The target is a DUF4936 family protein from Oxalobacteraceae.

Target sequence: MDLYIYYRVGTAQAISLFGKIKGVQAMLQARLGIAGALKRRPGEQDGLQTWMEIYPDIPPAQADAFSRTLAQALADCGAADLISGERHVEQFEDVAPCA

Starting minibinder sequence: SRAEALLAIIRAALANGAYDRSMIRMIRKQFAELAEESGDEEEAEFAREQIELLERLEDSDDMSSEEAKEVLEEMVNELREEAQ

Predicted structure:
């Protein structure tokens, strides 16, 4: 399972949010073996950036534990307070041509 | 390991200047999990010592970024020295 999470963040909050997300991603990699990536849409509009966290290849058996660990760590470090609006979570899997 | 995860978080926090009170609280909670889940009493005792240090930082009304940085740098140094 692949997890895509996107949201808006003000440019004034971006440095702080970046450090918190990278710390959480480093923890998830070390504890659960799941590598994360952090990307943004090029440019910005009205002082807002659009960021995307990408967590590929989450084993189905670990999906609930991963999601809970991620959510708890973000709450603990206060990342939600830096985001403008909602975190949007999308789940994807490989397209099976003949499934 | 949990200890490797802690080191990774602390290094990321230092590299990105992210050591405000809420980040310190998250790090403290990770040490609490280490202390509870470790089968090695020496590791658990180390974790409990770090928890006390971080609690003093969190409870301080005048916690500065420099104090937080110094505490985290010492934690990294102690962990690296044991690995050598």
């Amino acid at each position: 399972m692949d997890l895509y999470i996107y949201y808006r963040v003000g440019t004034a909050q971006a440095i702080s949010l970046f450090g918190k997300i990278k710390g959480v991603q480093a923890m998830l990699q070390a504890r659960l073996g799941i590598a994360g990536a952090l990307k943004r849409r090029p440019g910005e509009q009205d002082g807002l950036q659009t960021w995307m966290e990408i967590y590929p290849d989450i084993p189905p058996a670990q999906a609930d534990a991963f999601s809970r660990t991620l959510a708890q760590a973000l709450a603990d470090c206060g990342a939600a307070d830096l985001i403008s609006g909602e975190r949007h979570v999308e789940q994807f899997e490989d397209v099976a041509p003949c499934a | 390991s949990r200890a490797e995860a802690l080191l990774a978080i602390i290094r990321a926090a230092l590299a990105n200047g992210a050591y405000d009170r809420s980040m310190i609280r998250m790090i403290r909670k990770q040490f609490a999990e280490l202390a509870e889940e470790s089968g090695d009493e020496e590791e658990a005792e180390f974790a409990r010592e770090q928890i006390e240090l971080l609690e003093r930082l969190e409870d301080s009304d005048d916690m500065s970024s420099e104090e937080a940085k110094e505490v985290l740098e010492e934690m990294v140094n102690e962990l690296r020295e044991e690995a050598q």

The structures and the effects on binding described here are all computed, so they are plausible estimates and not measurements.

## Variant 1: D20Y/K29A

D20Y/K29A gives a large predicted loss against the starting design. The binder's Asp20, in the loop before helix 2, forms a salt bridge with target Lys20, while its Lys29, on helix 2, lies against target Asp76 and pairs with that charge. Neither tyrosine nor alanine can keep such a pairing, and the variant has no reliable bound pose. Lost charge complementarity is a likely cause, though the blame cannot be divided between the replacements. The starting design remains the running best.

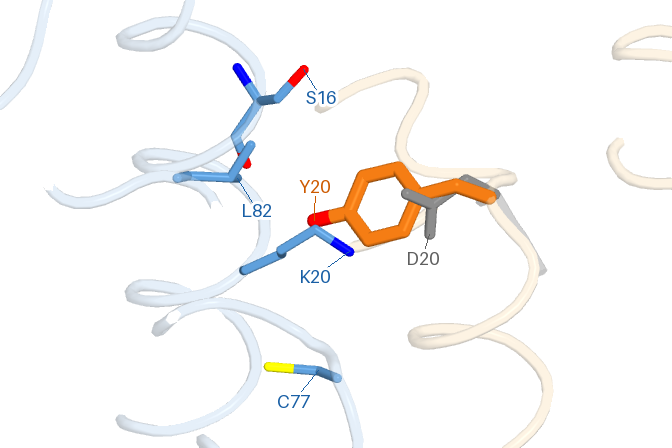
D20Y is laid onto the earlier design's pose, with the old side chain in gray, the new one in orange, and target Ser16, Lys20, Cys77 and Leu82 in blue. Each close-up shows one of several predicted models, with close polar atoms joined by dashes; only those that persist from model to model count as bonds in the text.

## Variant 2: K69E/V71I

K69E/V71I ranks far worse than the running best and is dropped. Both positions lie on the binder's helix 4, where neither Lys69 nor Val71 makes a lasting contact with the target, yet the variant cannot be placed with confidence. The contacts do not explain this, although a charge reversal or a bulkier side chain could disturb the binder's own fold.

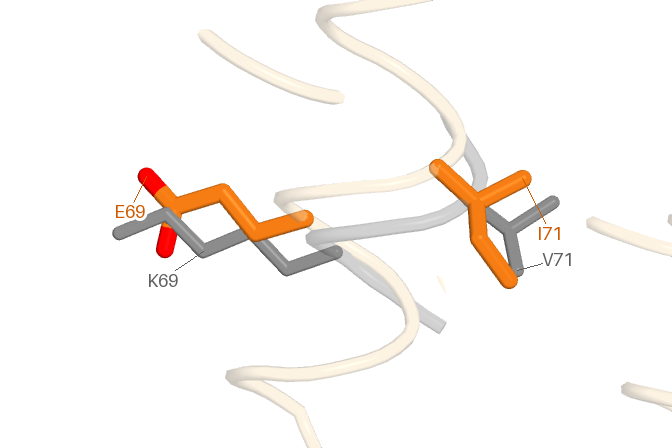
K69E/V71I is shown with no target residue close enough to draw.

## Variant 3: R25W/K29N

With R25W/K29N, the binder is predicted to bind more weakly. Both original residues reach from helix 2 to target Asp76: Arg25 hydrogen-bonds to its backbone, and Lys29 pairs with its carboxylate. The replacements take positive charge away from this acidic spot, which may account for the loss, but the pose is too uncertain to say what the new side chains do. Neither is kept.

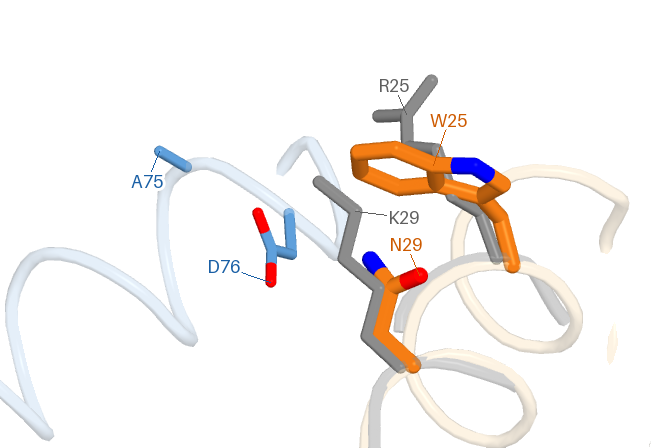
R25W/K29N is shown beside target Ala75 and Asp76.

## Variant 4: S1T

S1T leaves the ranking about where it was. The binder's N-terminal serine only grazes target Ala30, and threonine does the same. An extra methyl group at the fringe of the interface seems to offer little, and Ser1 stays.

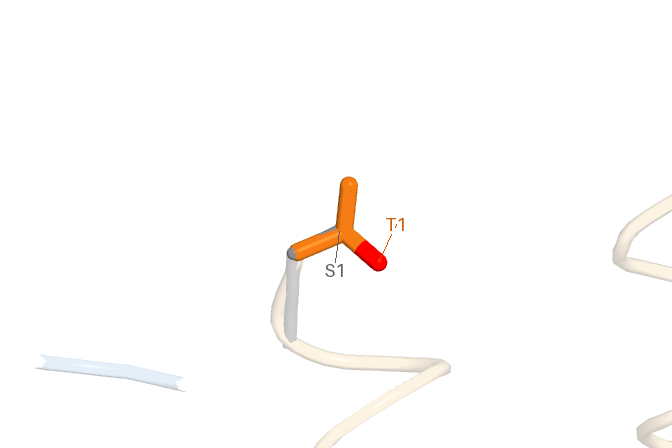
S1T is shown with no target residue near enough to include.

## Variant 5: M26H

M26H brings a large predicted loss. Met26, on the binder's helix 2, rests against target Ala73, Asp76 and Cys77, and with histidine there no dependable pose emerges. Alanine and cysteine offer a largely nonpolar surface, which presumably suits a flexible, greasy chain much better than a polar ring that needs hydrogen-bond partners. As this is a lone replacement, the sensitivity belongs to position 26. The running best is unchanged.

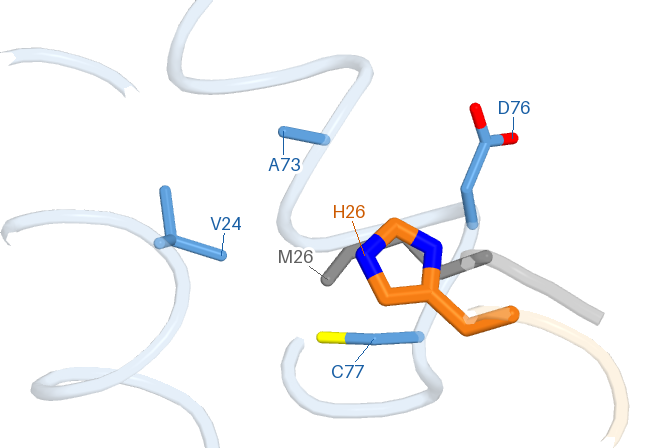
M26H is shown among target Val24, Ala73, Asp76 and Cys77.

## Variant 6: S22G/N77Q

S22G/N77Q ranks far better and becomes the running best, with both replacements carried forward. On the binder's helix 2, Ser22 hydrogen-bonds to target Lys20 and to the backbone of target Cys77, against which it also sits. Gly22 gives up those bonds and only brushes target Lys20, Asp76 and Cys77, while the neighboring binder residue Met23 now settles against Lys20. Binder position 77, on helix 4, has no persistent target contact as either asparagine or glutamine.

My reading is that removing the serine side chain lets helix 2 seat more comfortably, and that this fit is worth more than the hydrogen bonds. That is an inference, and a contribution from N77Q cannot be excluded.

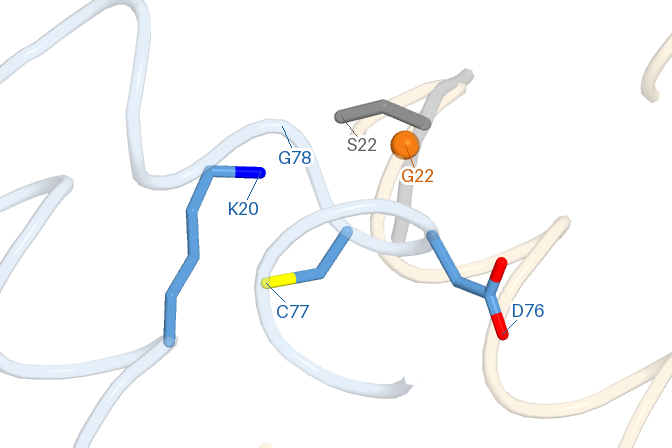
S22G is shown with target Lys20, Asp76, Cys77 and Gly78.

## Variant 7: A8Y/D20Y

A8Y/D20Y is predicted to bind far more weakly than the new running best and is discarded. The binder's Ala8, on helix 1, lightly touches target Ala26 and Ala30, and its Asp20 still pairs with target Lys20. With tyrosines at both positions, there is no trustworthy pose. D20Y has now appeared in two large losses, which suggests that the salt bridge matters, but crowding at position 8 could also be responsible here.

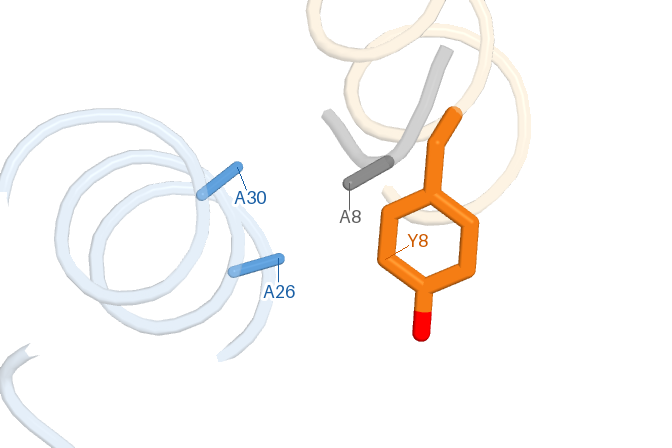
A8Y is laid onto the earlier design's pose, next to target Ala26 and Ala30.

## Variant 8: R25M

R25M produces a predicted loss. Methionine at this helix 2 position still lies against target Asp76, but its side chain cannot donate the hydrogen bond that arginine makes to that residue's backbone. It also lacks arginine's positive charge. Simply covering this part of the target appears to be a poor substitute for a polar interaction, and the binder keeps Arg25.

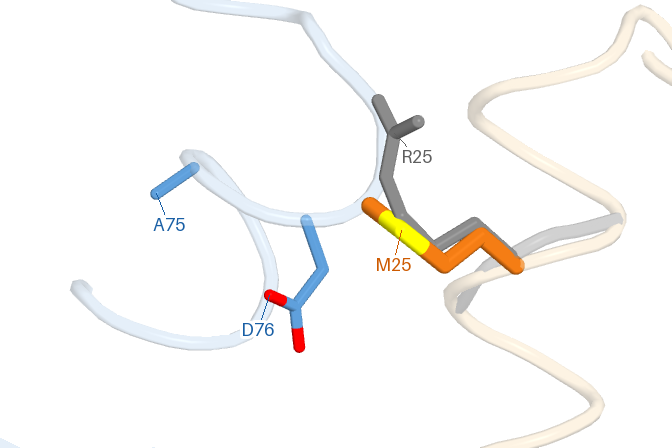
R25M is shown alongside target Ala75 and Asp76.

## Variant 9: G22V

G22V ranks far worse. The binder's Gly22 skims target Lys20, Asp76 and Cys77, whereas the valine variant cannot be confidently positioned. Valine branches right next to the backbone and probably cannot fit where helix 2 passes so near the target. This agrees with the earlier gain when serine gave way to glycine, and points to a need for minimal bulk. Gly22 is retained.

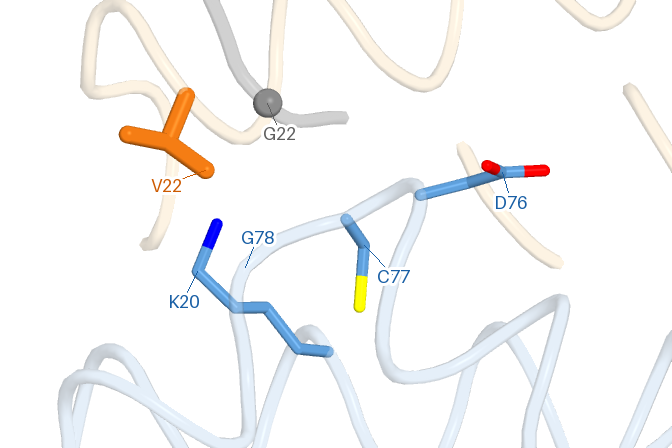
G22V is shown facing target Lys20, Asp76, Cys77 and Gly78.

## Variant 10: M26F/K29N

The M26F/K29N variant is predicted to bind more weakly. On the binder's helix 2, Phe26 keeps methionine's contacts with target Ala73 and Cys77, loses Asp76, and reaches across to target Val24 and Met27. The binder's Asn29 offers target Asp76 a hydrogen bond in place of lysine's salt bridge and side-chain contact. The ring may fit awkwardly despite its wider reach, or the lost charge may outweigh any benefit. The pair cannot distinguish these possibilities, and neither replacement is kept.

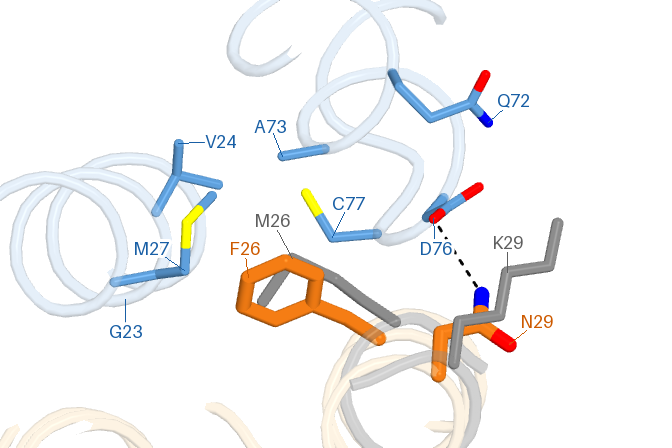
M26F/K29N is shown with target residues including Val24, Met27, Ala73, Asp76 and Cys77.

## Variant 11: M26L

M26L yields a predicted gain and joins the running best. Leucine sits against the same target residues as methionine: Ala73, Asp76 and Cys77. The differences appear elsewhere, as binder Ile9 picks up target Gly23, binder Gln30 meets target Met27, and binder Ala5 no longer rests on target Ala30. Leucine is nonpolar, favors helices and has less flexibility to lose on binding, so it may fill this site more neatly and let the surrounding interface adjust.

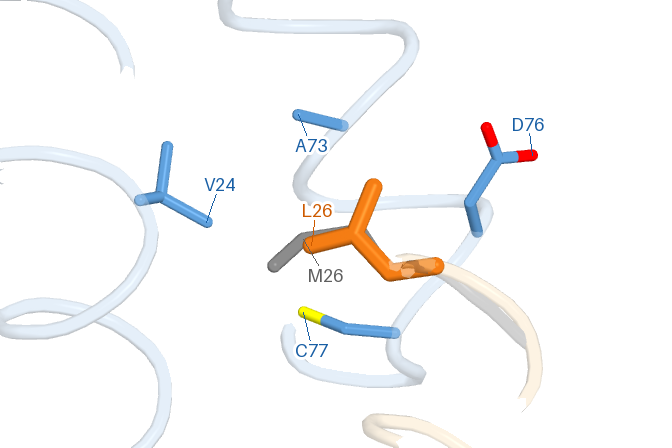
M26L is shown with target Val24, Ala73, Asp76 and Cys77.

## Variant 12: R2W/L26Q

A large predicted loss follows from R2W/L26Q. The binder's Arg2, on helix 1, lies near the like charge of target Arg31, and tryptophan removes that repulsion without finding a stable contact of its own. On helix 2, Gln26 still meets target Ala73 and Cys77 but lacks leucine's contact with Asp76. A polar amide on this nonpolar patch is the likelier culprit, given the histidine result, although the effect of R2W is not separated. Both are set aside.

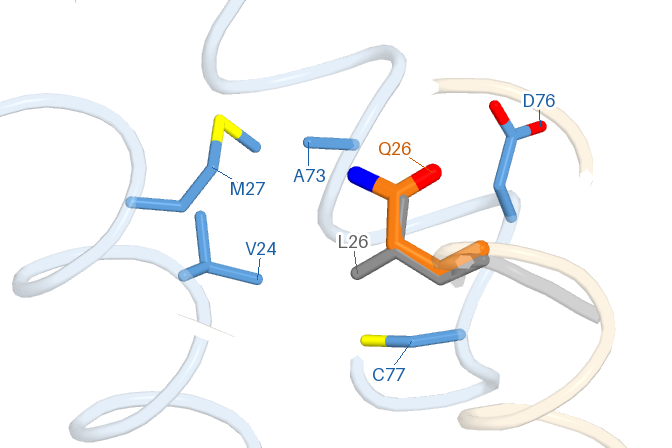
L26Q is shown among target Val24, Met27, Ala73, Asp76 and Cys77.

## Variant 13: I9L/N16Y

I9L/N16Y is predicted to bind more tightly, and both helix 1 replacements pass into the running best. The binder's Leu9 lies against target Gly23 and Met27, as isoleucine did. Its Tyr16 keeps asparagine's contacts with target Phe18 and Gly19 and extends to target Lys22. Meanwhile, binder Ala5 gains contact with target Met27, and binder Gln30 loses its hydrogen bond to target Arg31.

An aromatic ring is well suited to covering the flat surface left by a helical glycine and the hydrocarbon stem of a lysine. That makes tyrosine an attractive explanation, but the change of shape at position 9 may matter too.

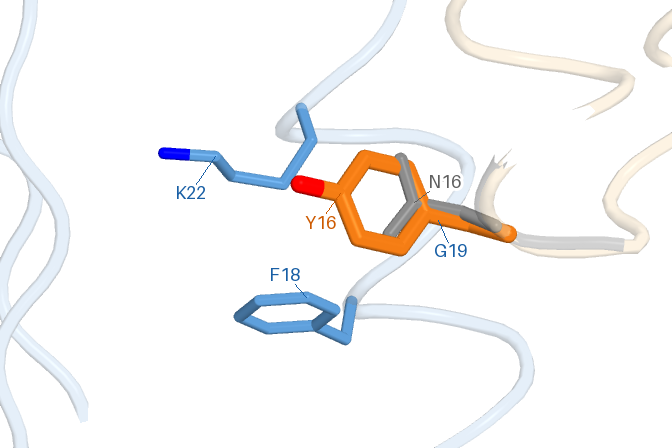
N16Y is shown beside target Phe18, Gly19 and Lys22.

## Variant 14: R80K

R80K ranks about level with the running best and is not adopted. Neither arginine nor lysine at this position on the binder's helix 4 consistently reaches the target. The positive charge is also preserved, so there is little reason to expect a difference.

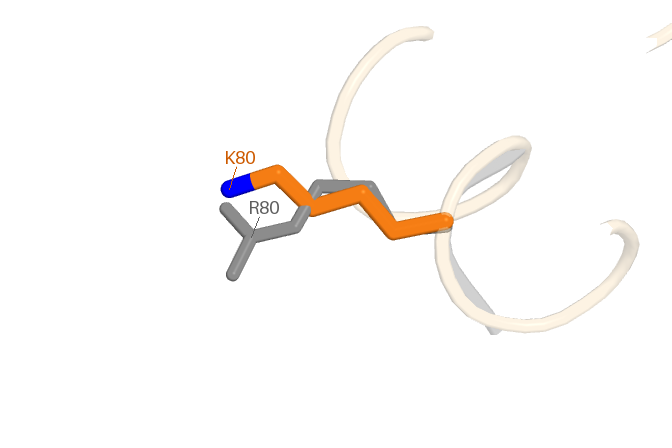
R80K is shown with no target residue within drawing range.

## Variant 15: A15K

Predicted binding is essentially unchanged by A15K. Although this position adjoins Tyr16 on the binder's helix 1, neither alanine nor lysine holds a contact with the target. Consecutive helical residues point about a hundred degrees apart, so the longer side chain probably extends into solvent. Ala15 stays.

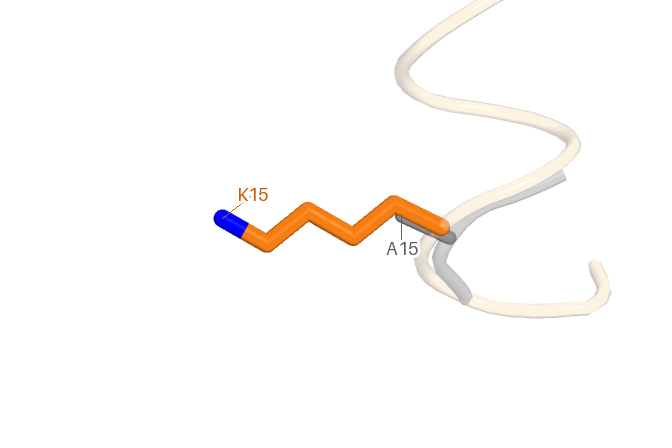
A15K is shown with no target residue close enough to appear.

## Variant 16: G17D

G17D brings neither a predicted gain nor a loss of any note. This glycine sits in the binder's loop after helix 1 and has no regular partner on the target, and aspartate finds none either. Unlike the binder's Gly22, it seems to have room for a side chain. The running best stays as it is.

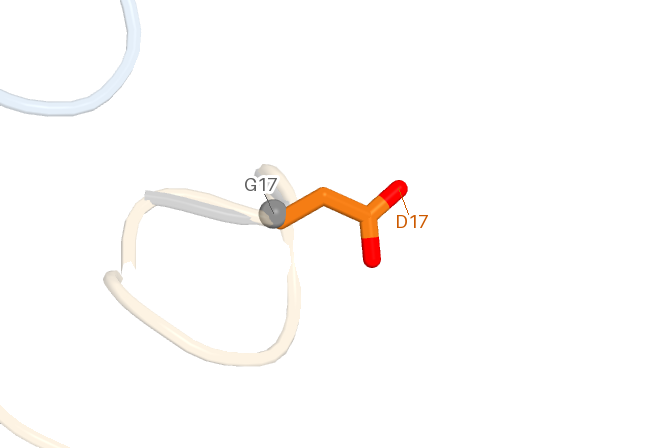
G17D is shown without target residues, as none is close enough.

## Variant 17: A5T

With A5T, the design ranks about the same. This position on the binder's helix 1 is within the interface, and both alanine and threonine lie against target Met27 and Arg31. The site apparently accommodates a slightly larger, more polar residue without profiting from it, and Ala5 is retained.

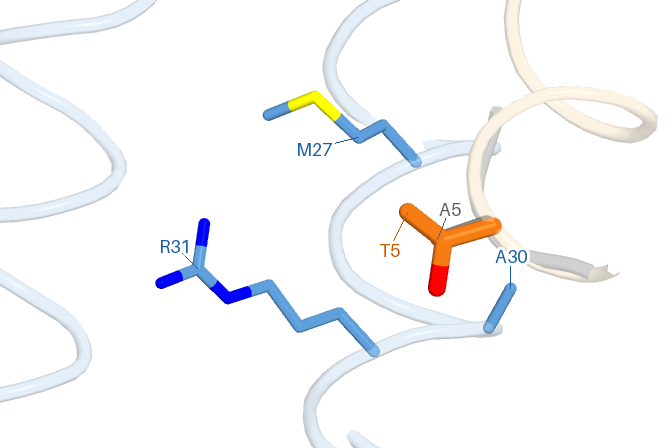
A5T is shown with target Met27, Ala30 and Arg31.

## Variant 18: D40S/E52K

D40S/E52K is predicted to bind about as tightly as the running best. Binder position 40 lies in a loop and position 52 on helix 3, and neither engages the target steadily before or after. The pair makes the binder appreciably less negative, which suggests that charge at these outlying sites counts for little. It is not carried forward.

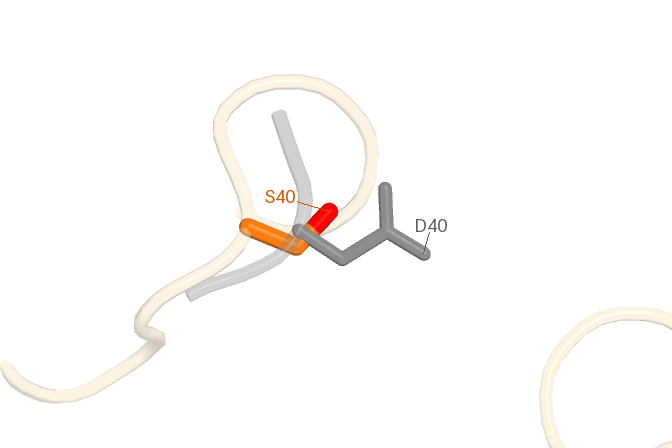
D40S is shown with no target residue near enough to draw.

## Variant 19: E42S/D59N

E42S/D59N makes no appreciable difference to the ranking. Both replacements exchange an acid on the binder's helix 3 for a neutral polar residue, and neither the old nor the new side chains have a lasting target contact. Removing negative charge outside the interface again appears neutral, and the running best stands.

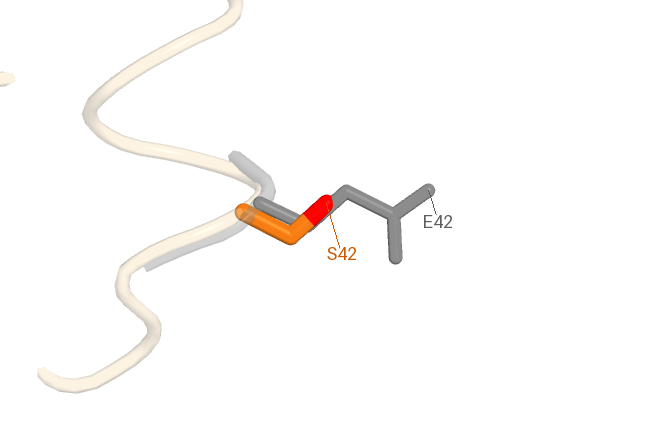
E42S is shown with no target residue close enough to include.

## The best design and what the target favors

The best design overall is variant 13, which carries I9L/N16Y/S22G/M26L/N77Q. It ranks far better than the starting design, and its interface is predicted with confidence.

Final sequence: SRAEALLALIRAALAYGAYDRGMIRLIRKQFAELAEESGDEEEAEFAREQIELLERLEDSDDMSSEEAKEVLEEMVQELREEAQ

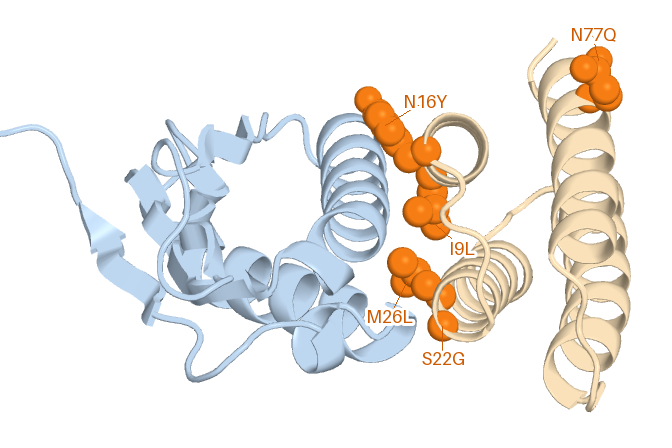
The whole final complex is shown with the target in pale blue, the binder in pale orange, and the side chains that differ from the start as orange spheres.

The predictions favor a binder that lays two helices across a largely nonpolar patch of the target. On the binder's helix 1, Leu9 covers target Gly23 and Met27, and the aromatic Tyr16 spans target Phe18, Gly19 and Lys22, although their benefit is seen only as a pair. Small residues complete this face, with binder Ala5 against target Met27 and Arg31, and binder Ala8 against target Ala26.

On helix 2, the predictions favor an aliphatic side chain at position 26, with leucine the best of those tried against target Ala73, Asp76 and Cys77. They also favor glycine at position 22, which seems to make room for binder Met23 to lie against target Lys20 and Cys77. The binder's Gln30 adds contact with target Met27.

Around this patch, the favored design matches the target's charges. Binder Asp20 pairs with target Lys20, binder Lys29 with target Asp76, and binder Glu33 with target Arg31, while binder Arg25 hydrogen-bonds to the Asp76 backbone. Of these, only Arg25 is tested alone, and Glu33 is never varied.

The predictions argue against bulk at binder position 22, polar residues at 26, and giving up the hydrogen-bonding arginine at 25. Less certainly, because the evidence comes from paired replacements, they disfavor a large ring at 8 and loss of charge at 20 or 29. Most changes outside the interface are neutral, but the large predicted loss with K69E/V71I warns against assuming that they all are.